Q: The target is a small-conductance mechanosensitive channel from Alphaproteobacteria, possibly just one domain of it: MIIPNGQAWGDVITNYSANPTRRVDFAFSIDYGDDIDKAMEVIRETLMADERVRPEPEIFMAVTAHGESSVDLTARVWVETGDYWAVYFAGLKNVKEAFDKNGISIPYPHRVNIAKKG

The starting nanobody, numbered sequentially along the chain, is: QVQLQESGGGLEQAGDSLRLSCAASGLSSGFGGMGWFRQAPGKEREFVAYIMSYLGKTYYTNSVKGRFTISRDNAKNTVYLQMNSLKPEDTAVYYCARLLYFYYRSGEGAPDYWGQGTQVTVSS

This is the structural model for those sequences.
């Protein structure tokens, strides 16, 4: 029985793991009537307020799509791998709360309602 | 055009208080957070305090915690630094700055606009 050298090494796999960090991807939608720059700043501030968010790589943010009644925004942050889910769920909650406090409307599911009229 | 103008600097004695102001213009779209930095003679400019535009969360360098308070009045586009219990080590030129990015984990940010600075001198 020959196991190829190096392929069955759990220690080698652990030593090759350069994944102490992981990217968390967020997608948010806002109404067309909202101030896009304000919304992006609120998202940025909210995500950066989490001490588990790393400064490198830098947070990425962009407008990624325009829907019929919404503007879609993306944000990407990097965290320690063990913090991924905690940051993901905290980010979703904290951005929703920050939008509410700052008067930024999250679109009601207008597509579902509009599609029913056909 | 973004412009930042500090005021309120002066000569104080140790233990006294002083309030700095930073009037901002041209920030009506895309504010970013605001901060204070200082530069003592012969030293590099160092971070002092930061405040977010919308969430209002603050951050302070360790040497000023409990003595300095940063605040902002968004209606006036003005940021303040209340400096209590001043020490001779606080002697520096104080700069207001705008920071789009600030990471609370490390207290790091990259200013993209600076004021001209205001001198604070604290004597023994």
């Amino acid at each position: 029985m020959i196991i190829p050298n190096g392929q069955a090494w759990g220690d080698v796999i652990t030593n090759y793991s350069a994944n102490p960090t992981r990217r968390v991807d967020f997608a948010f939608s806002i109404d067309y009537g909202d101030d896009i720059d304000k919304a992006m700043e609120v998202i940025r501030e909210t995500l950066m307020a989490d001490e588990r968010v790393r400064p490198e790589p830098e947070i990425f943010m962009a407008v990624t799509a325009h829907g019929e009644s919404s503007v879609d925004l993306t944000a990407r942050v990097w965290v320690e791998t063990g913090d991924y889910w905690a940051v993901y769920f905290a980010g979703l909650k904290n951005v929703k709360e920050a939008f509410d406090k700052n008067g930024i409307s999250i679109p009601y599911p207008h597509r579902v309602n509009i599609a029913k009229k056909g | 055009q973004v412009q930042l103008q500090e005021s309120g600097g002066g000569l104080e004695q140790a233990g006294d208080s002083l309030r700095l102001s930073c009037a901002a213009s041209g920030l009506s779209s895309g504010f970013g957070g605001m901060g204070w930095f200082r530069q003592a003679p012969g030293k590099e400019r160092e971070f002092v305090a930061y405040i977010m535009s919308y969430l209002g969360k603050t951050y302070y360098t360790n040497s000023v915690k409990g003595r300095f308070t940063i605040s902002r009045d968004n209606a006036k586009n003005t940021v303040y630094l209340q400096m209590n219990s001043l020490k001779p080590e606080d002697t520096a030129v104080y700069y207001c700055a705008r920071l789009l990015y600030f990471y609370y984990r490390s207290g790091e940010g990259a200013p993209d606009y600076w004021g001209q600075g205001t001198q604070v001198t604290v004597s023994s």

A: All structures and binding effects here are computed estimates that no experiment has checked.

Q: In the nanobody's CDR2, Ser53 makes a backbone hydrogen bond to the target's Glu45. What does Ser53Pro do?

A: Predicted binding is much weaker, and the model cannot place the mutant reliably. Proline has no backbone NH and restricts the loop's shape, either of which could disrupt the bond to Glu45.

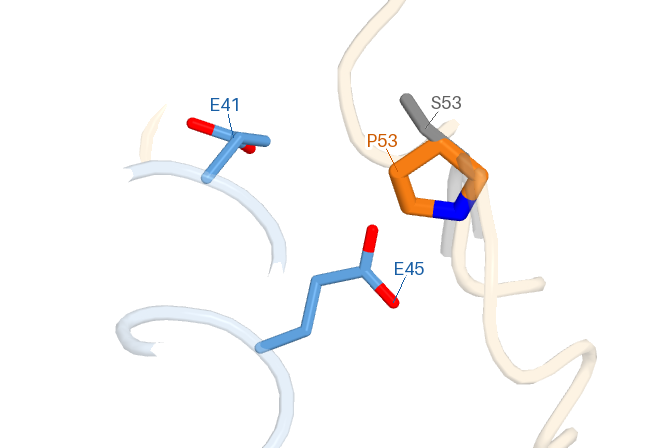
Ser53Pro near target Glu41 and Glu45, with the old side chain in gray, the new one in orange and the target's residues in blue. Dashes in these pictures mark polar contacts in a single prediction; the description keeps to bonds found in a majority of the models.

Q: Gly32, in CDR1, only grazes the target's Glu41. How does Gly32Glu fare?

A: It is far less likely to bind, by the model, with no dependable pose. A negative charge beside Glu41 is probably repelled, and there may be little room for a side chain.

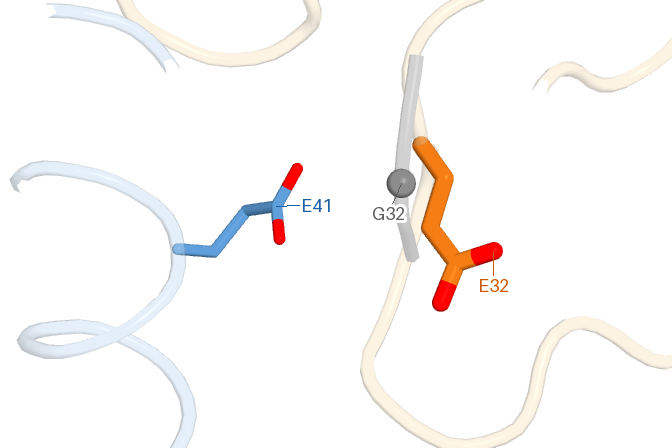
Gly32Glu with target Glu41.

Q: Tyr103, in CDR3, lies against the target's Met48, Val53, Arg54 and Pro55 and hydrogen-bonds to the backbone of Ile59. What about Tyr103Arg?

A: Predicted affinity is lower. The arginine hydrogen-bonds to the target backbone at Met48, Glu51 and Val53 and rests on Glu51, but the ring's contacts are gone, and the nanobody's Met52 and Leu55 lose some of theirs. The new polar bonds apparently cannot replace the tyrosine's fit.

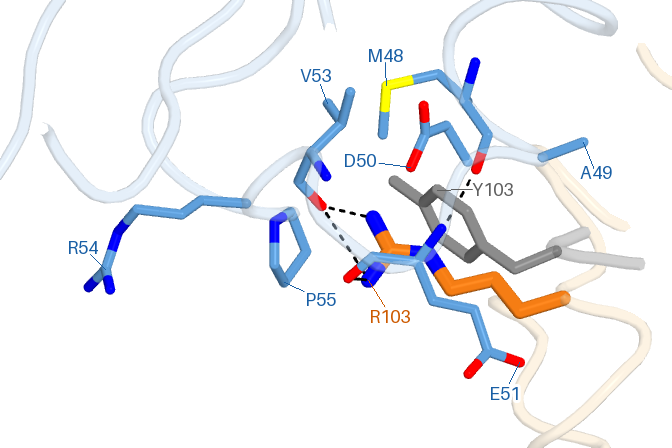
Tyr103Arg near target Met48, Glu51, Val53 and Pro55, with the old binder laid onto the new pose.

Q: Its neighbor Phe102 just brushes the target's Met48. What happens with Phe102Trp?

A: The mutant is less likely to bind, by the model. Tryptophan finds no lasting target contact, and the nanobody's Arg105 loses its salt bridge to target Glu80. The larger ring may shift CDR3.

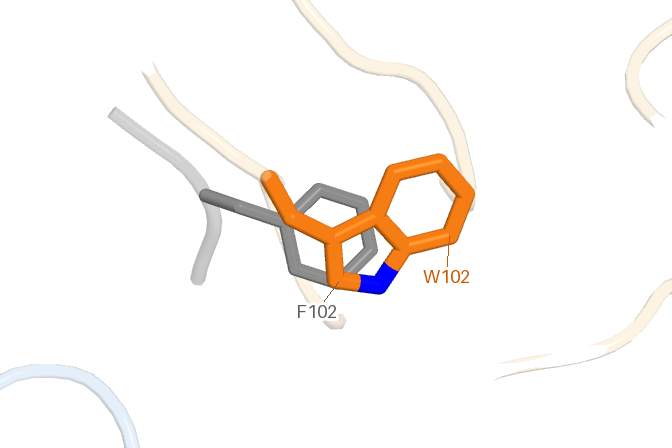
Phe102Trp, with no target residue close enough to be drawn.

Q: Met52, in CDR2, rests on Glu45 and Ala49 of a target helix. And Met52His?

A: Predicted affinity falls sharply, and no convincing complex emerges. A stiff, polar ring probably cannot follow the helix surface as the long, flexible, nonpolar methionine does.

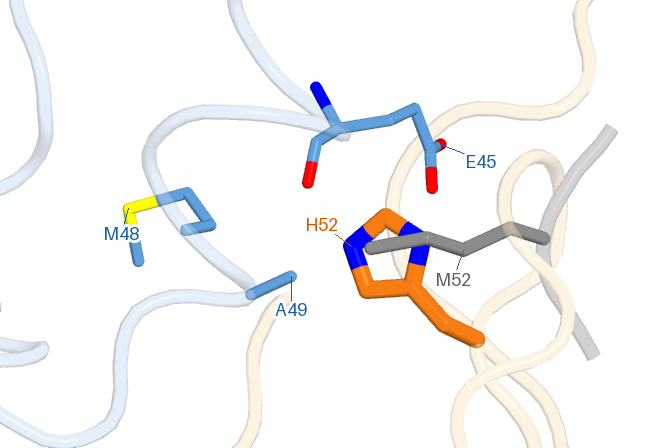
Met52His with target Glu45, Met48 and Ala49.

Q: Arg105, in CDR3, sits against the target's Glu51 and forms a salt bridge with Glu80, while lying near the like-charged Arg54. What does Arg105Leu give?

A: Much weaker predicted binding, with the pose left uncertain. Leucine cannot pair with Glu80, and that attraction seems to outweigh any repulsion from Arg54.

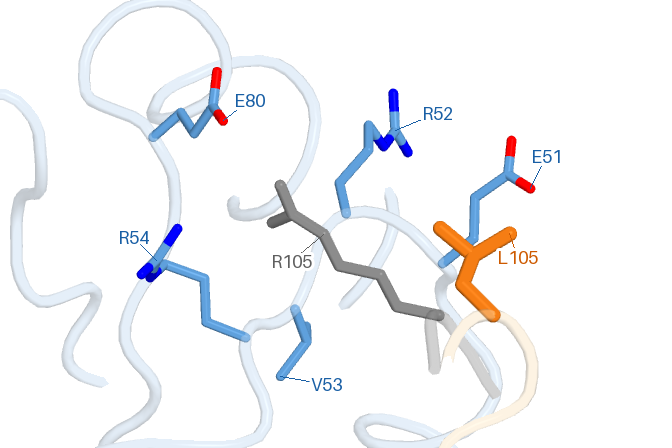
Arg105Leu with target Glu51, Arg54 and Glu80.

Q: Tyr54, in CDR2, covers the target's Lys38, Glu41 and Val42, and its backbone hydrogen-bonds to Glu45. How does Tyr54Arg compare?

A: By the model, it is much less likely to bind and has no trustworthy placement. Arginine gives up the broad aromatic face and could bring a positive charge near Lys38, both plausible costs.

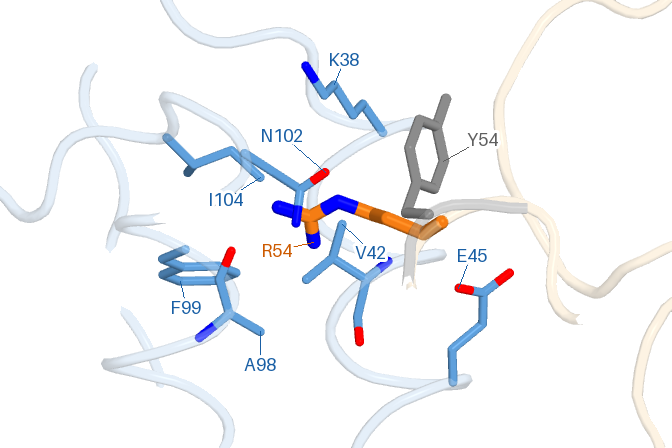
Tyr54Arg near target Lys38, Val42 and Glu45, with the mutant laid onto the earlier design's pose.

Q: Tyr104, in CDR3, leans on the target's Ala49. What follows from Tyr104Ala?

A: Predicted binding is much stronger, and this mutant becomes the current lead. Alanine still touches Ala49 and adds a backbone-to-backbone hydrogen bond with target Met48, though the nanobody's Lys57 loses its bond to the Ala49 backbone. Removing the ring probably lets CDR3 settle closer to the helix.

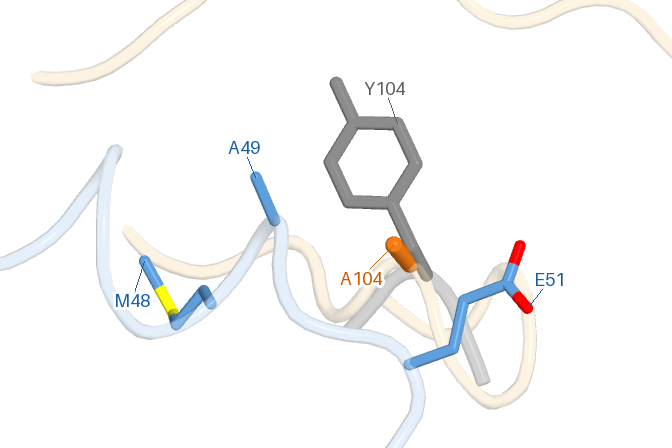
Tyr104Ala with target Met48, Ala49 and Glu51.

Q: In the current lead, Met52 still rests on target Glu45 and Ala49, and Tyr103 still spans Met48 and the loop beyond it. What about Met52Gly/Tyr103Gln?

A: Predicted affinity is far lower. Glycine hardly reaches Glu45. Glutamine touches Met48 and Pro55 and bonds to the Val53 backbone, but not to Ile59. The nanobody's Tyr54 gains contacts, while its Tyr101 leaves target Glu58 and Ile59. Both edits remove packing surface, so either could be responsible.

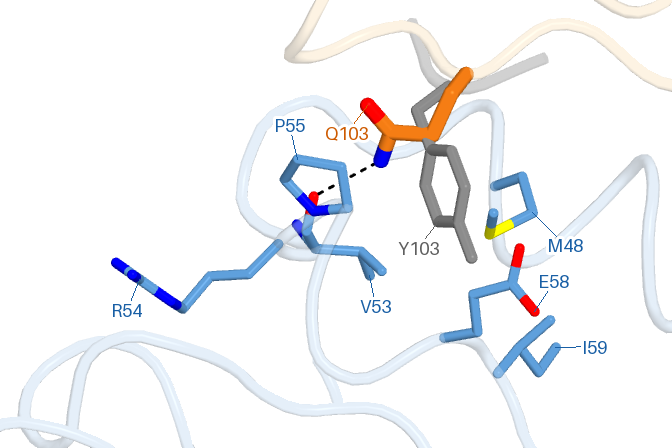
Tyr103Gln with target Met48, Val53, Pro55 and Ile59.

Q: The nanobody's Ala104 touches target Ala49 and bonds to the Met48 backbone. What is the effect of Ala104Val?

A: The model makes it far less likely to bind than the current lead. Valine contacts Ala49 and Glu51, but the backbone bond disappears, and the nanobody's Arg105 loses its contacts with target Arg52 and Arg54. With tyrosine also trailing alanine, the likely lesson is that close approach needs a small side chain.

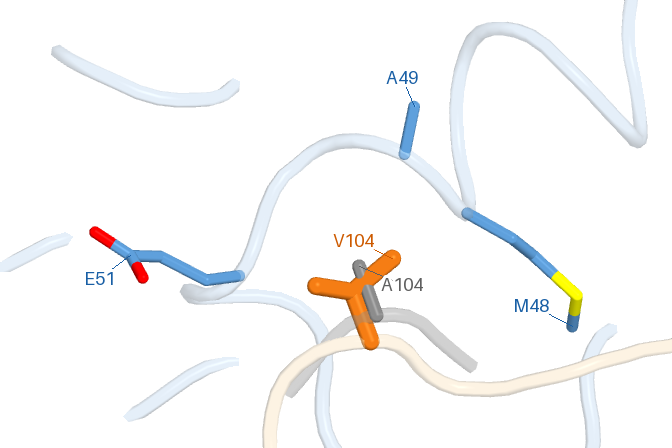
Ala104Val with target Met48, Ala49 and Glu51.

Q: Back at the nanobody's Ser53, with its backbone bond to target Glu45, what does Ser53Asn do?

A: Predicted affinity is higher, so Asn53 joins Ala104 in the current lead. Unlike proline, asparagine keeps the bond to Glu45. A hydrogen bond also appears between the nanobody's Ser29 and target Asp35, but the contacts at position 53 itself do not explain the gain.

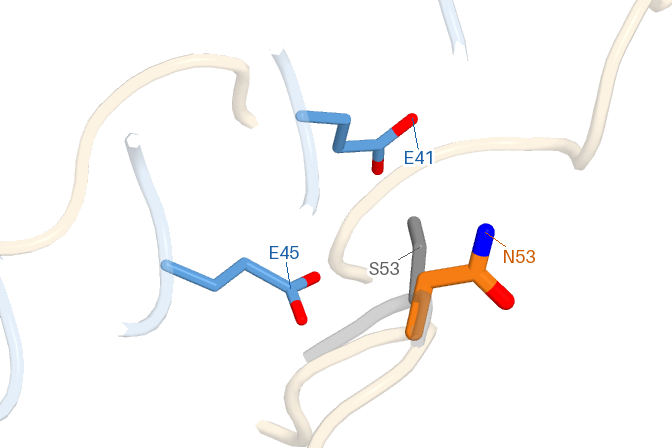
Ser53Asn with target Glu41 and Glu45.

Q: Leu55, in CDR2, touches target Glu45 and Thr46, with a backbone bond to Glu45. Tyr101, in CDR3, lies on target Arg44, Met48, Glu58 and Ile59 and hydrogen-bonds to Glu58. How does Leu55Arg/Tyr101Trp fare?

A: Predicted binding weakens greatly, and the model settles on no reliable arrangement. Arginine may suit leucine's packing site poorly, or tryptophan may crowd the tyrosine's. The pair cannot tell us which.

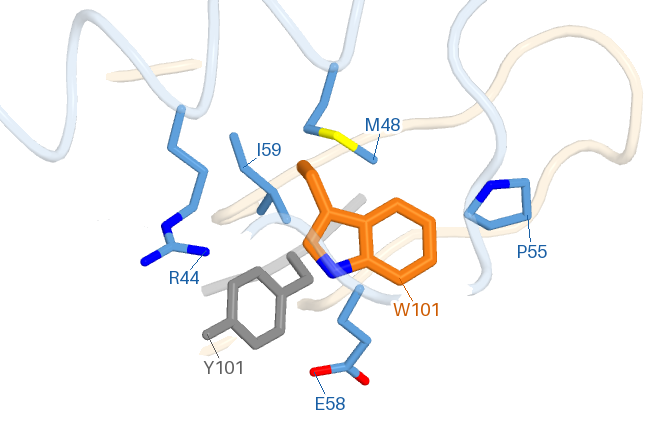
Tyr101Trp with target Arg44, Met48, Glu58 and Ile59.

Q: What about Met52Ser on its own, where the nanobody's methionine meets target Glu45 and Ala49?

A: This mutant has much lower predicted affinity. Serine touches Glu45 but falls short of Ala49, and the nanobody's Tyr101 loses target Ile59. Together with the histidine result, this suggests that the position needs both length and nonpolar character.

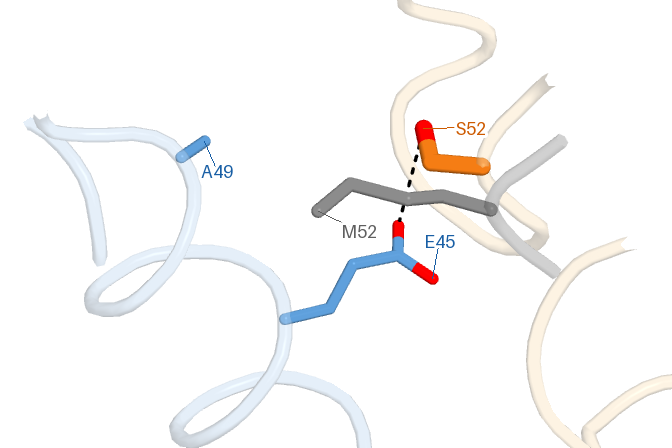
Met52Ser with target Glu45 and Ala49.

Q: The nanobody's Tyr103 packs against target Met48, Val53, Arg54 and Pro55 and bonds to the Ile59 backbone. And Tyr103Ile?

A: It is much less likely to bind, according to the model. Isoleucine keeps only Met48 and Pro55, and the nanobody's Tyr101 comes away from Met48 and Ile59. A short, branched side chain seems unable to fill the site, and it offers no hydrogen bond.

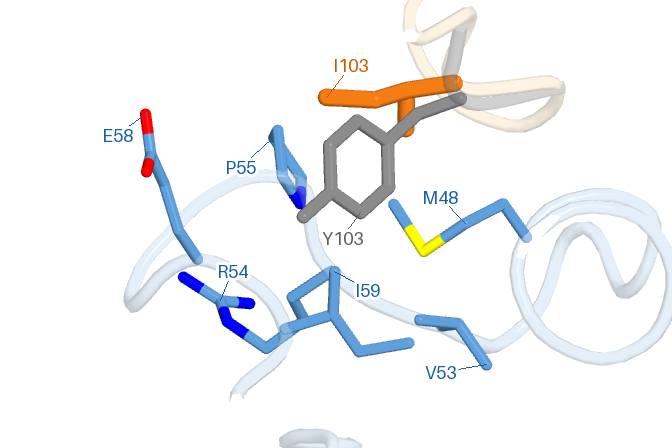
Tyr103Ile with target Met48, Val53, Pro55 and Ile59.

Q: The nanobody's Gly32 skims target Glu41, and its Ser106, in CDR3, skims Pro55. What comes of Gly32Ser/Ser106Thr?

A: Binding is predicted to be far weaker. Ser32 grazes Glu45, and Thr106 now presses on Pro55. Meanwhile the nanobody's Ser29 loses target Asp35, and its Tyr101 loses Arg44 and Glu58. Added bulk at either position may nudge the nanobody out of place, but the effects cannot be separated.

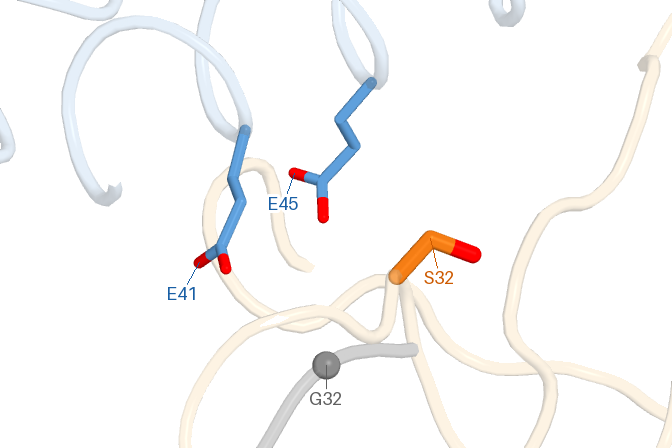
Gly32Ser with target Glu41 and Glu45.

Q: Tyr103Phe removes only the hydroxyl from the ring that lies between target Met48 and the loop carrying Pro55 and Ile59. What is the result?

A: Predicted affinity drops a long way. Phenylalanine keeps Met48 and Pro55 but loses Val53, Arg54 and the bond to Ile59. The nanobody's Ser29 and Tyr101 also lose target Asp35 and Glu58, respectively. The hydroxyl probably anchors the ring, and none of the replacements reproduces that combination of packing and bonding.

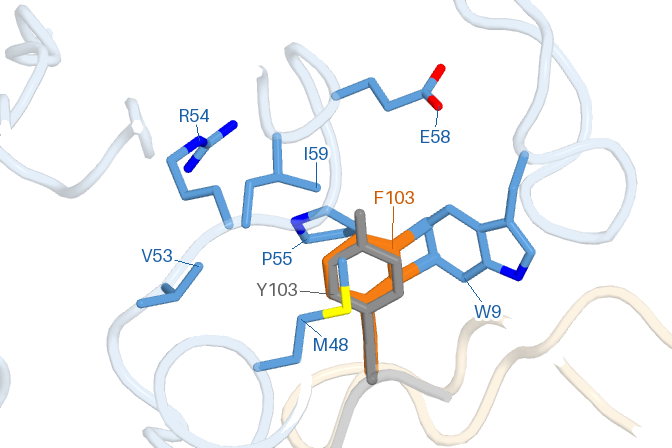
Tyr103Phe with target Met48, Val53, Arg54, Pro55 and Ile59.

Q: In CDR2, Met52 contacts target Glu45 and Ala49, and Asn53 bonds to Glu45 through its backbone. What does Met52Asn/Asn53His do?

A: By the model, binding becomes far less likely. His53 keeps the backbone bond, but Asn52 misses Ala49. The nanobody's Ser29 again loses target Asp35, and its Tyr101 loses Arg44 and Glu58. This fits the other methionine replacements, although histidine may contribute too.

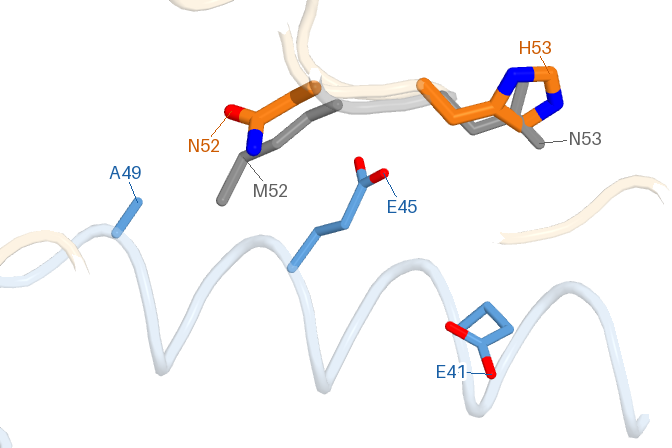
Met52Asn/Asn53His with target Glu41, Glu45 and Ala49.

Q: Neither Phe31 in CDR1 nor Ala110 in CDR3 has a consistent contact with the target. What about Phe31Arg/Ala110Arg?

A: Predicted binding is stronger, and both edits enter the current lead. Arg31 forms a salt bridge with target Glu41 and lies against Arg44 despite their like charges, while Arg110 makes no lasting contact. The nanobody's Leu55 gains target Val42, whereas its Ser29, Tyr54 and Tyr101 lose Asp35, Asn102 and Arg44, respectively. The salt bridge is a plausible reason, but neither edit appears alone, so the credit stays with the pair.

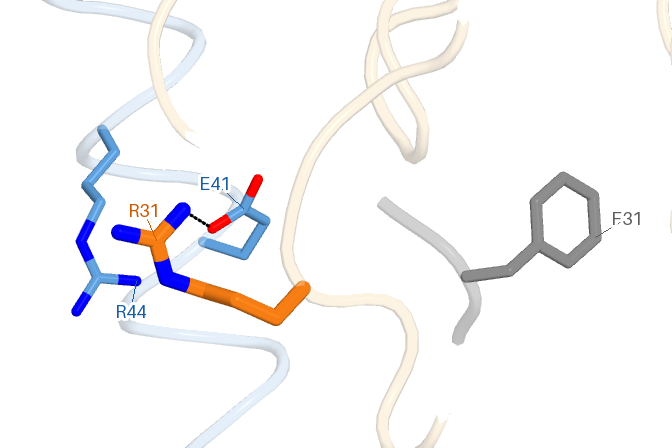
Phe31Arg with target Glu41 and Arg44, with the old binder laid onto the new pose.

Q: Which design is best overall?

A: The one carrying Phe31Arg/Ser53Asn/Tyr104Ala/Ala110Arg. Its predicted binding is much stronger than the starting nanobody's, and its interface is modeled with confidence. Its sequence is: QVQLQESGGGLEQAGDSLRLSCAASGLSSGRGGMGWFRQAPGKEREFVAYIMNYLGKTYYTNSVKGRFTISRDNAKNTVYLQMNSLKPEDTAVYYCARLLYFYARSGEGRPDYWGQGTQVTVSS

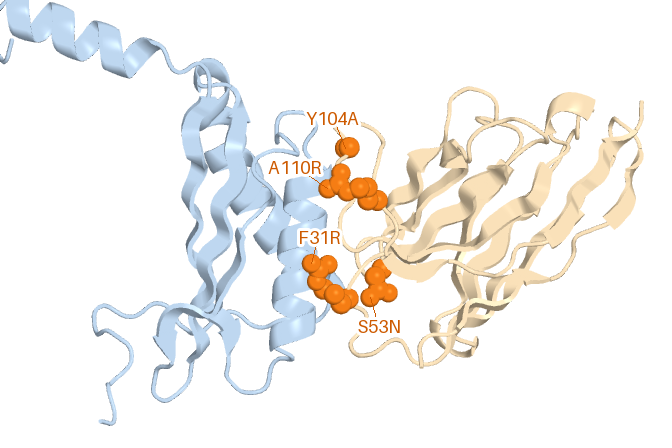
The whole final complex, with the target in pale blue, the nanobody in pale orange and the side chains that differ from the start as orange spheres.

Q: What does this target want from a binder?

A: The predictions favor close packing along the target helix from Lys38 to Ala49, secured by backbone hydrogen bonds. In CDR2, the nanobody's residues 53 to 55 bond to target Glu45, with asparagine preferred to serine at 53. Around them, the long nonpolar Met52 reaches Ala49, and the aromatic Tyr54 and aliphatic Leu55 cover the helix.

In CDR3, they favor tyrosine at 103, hydroxyl included, to bridge target Met48 and the following loop, with Tyr101 packing alongside. Position 104 does best with a small alanine that lets the backbone meet Met48. Positive charge suits the edges, where the nanobody's Arg105 pairs with target Glu80 and Arg31 with Glu41, though the evidence for Arg31 is shared with Arg110.

They disfavor proline at the nanobody's position 53, an acid at 32, added bulk at 102 or 104, short or polar substitutes for Met52, and leucine in place of Arg105. Although the target offers many glutamates, the predictions also weigh against trading the packed Tyr54 or Tyr103 for arginine.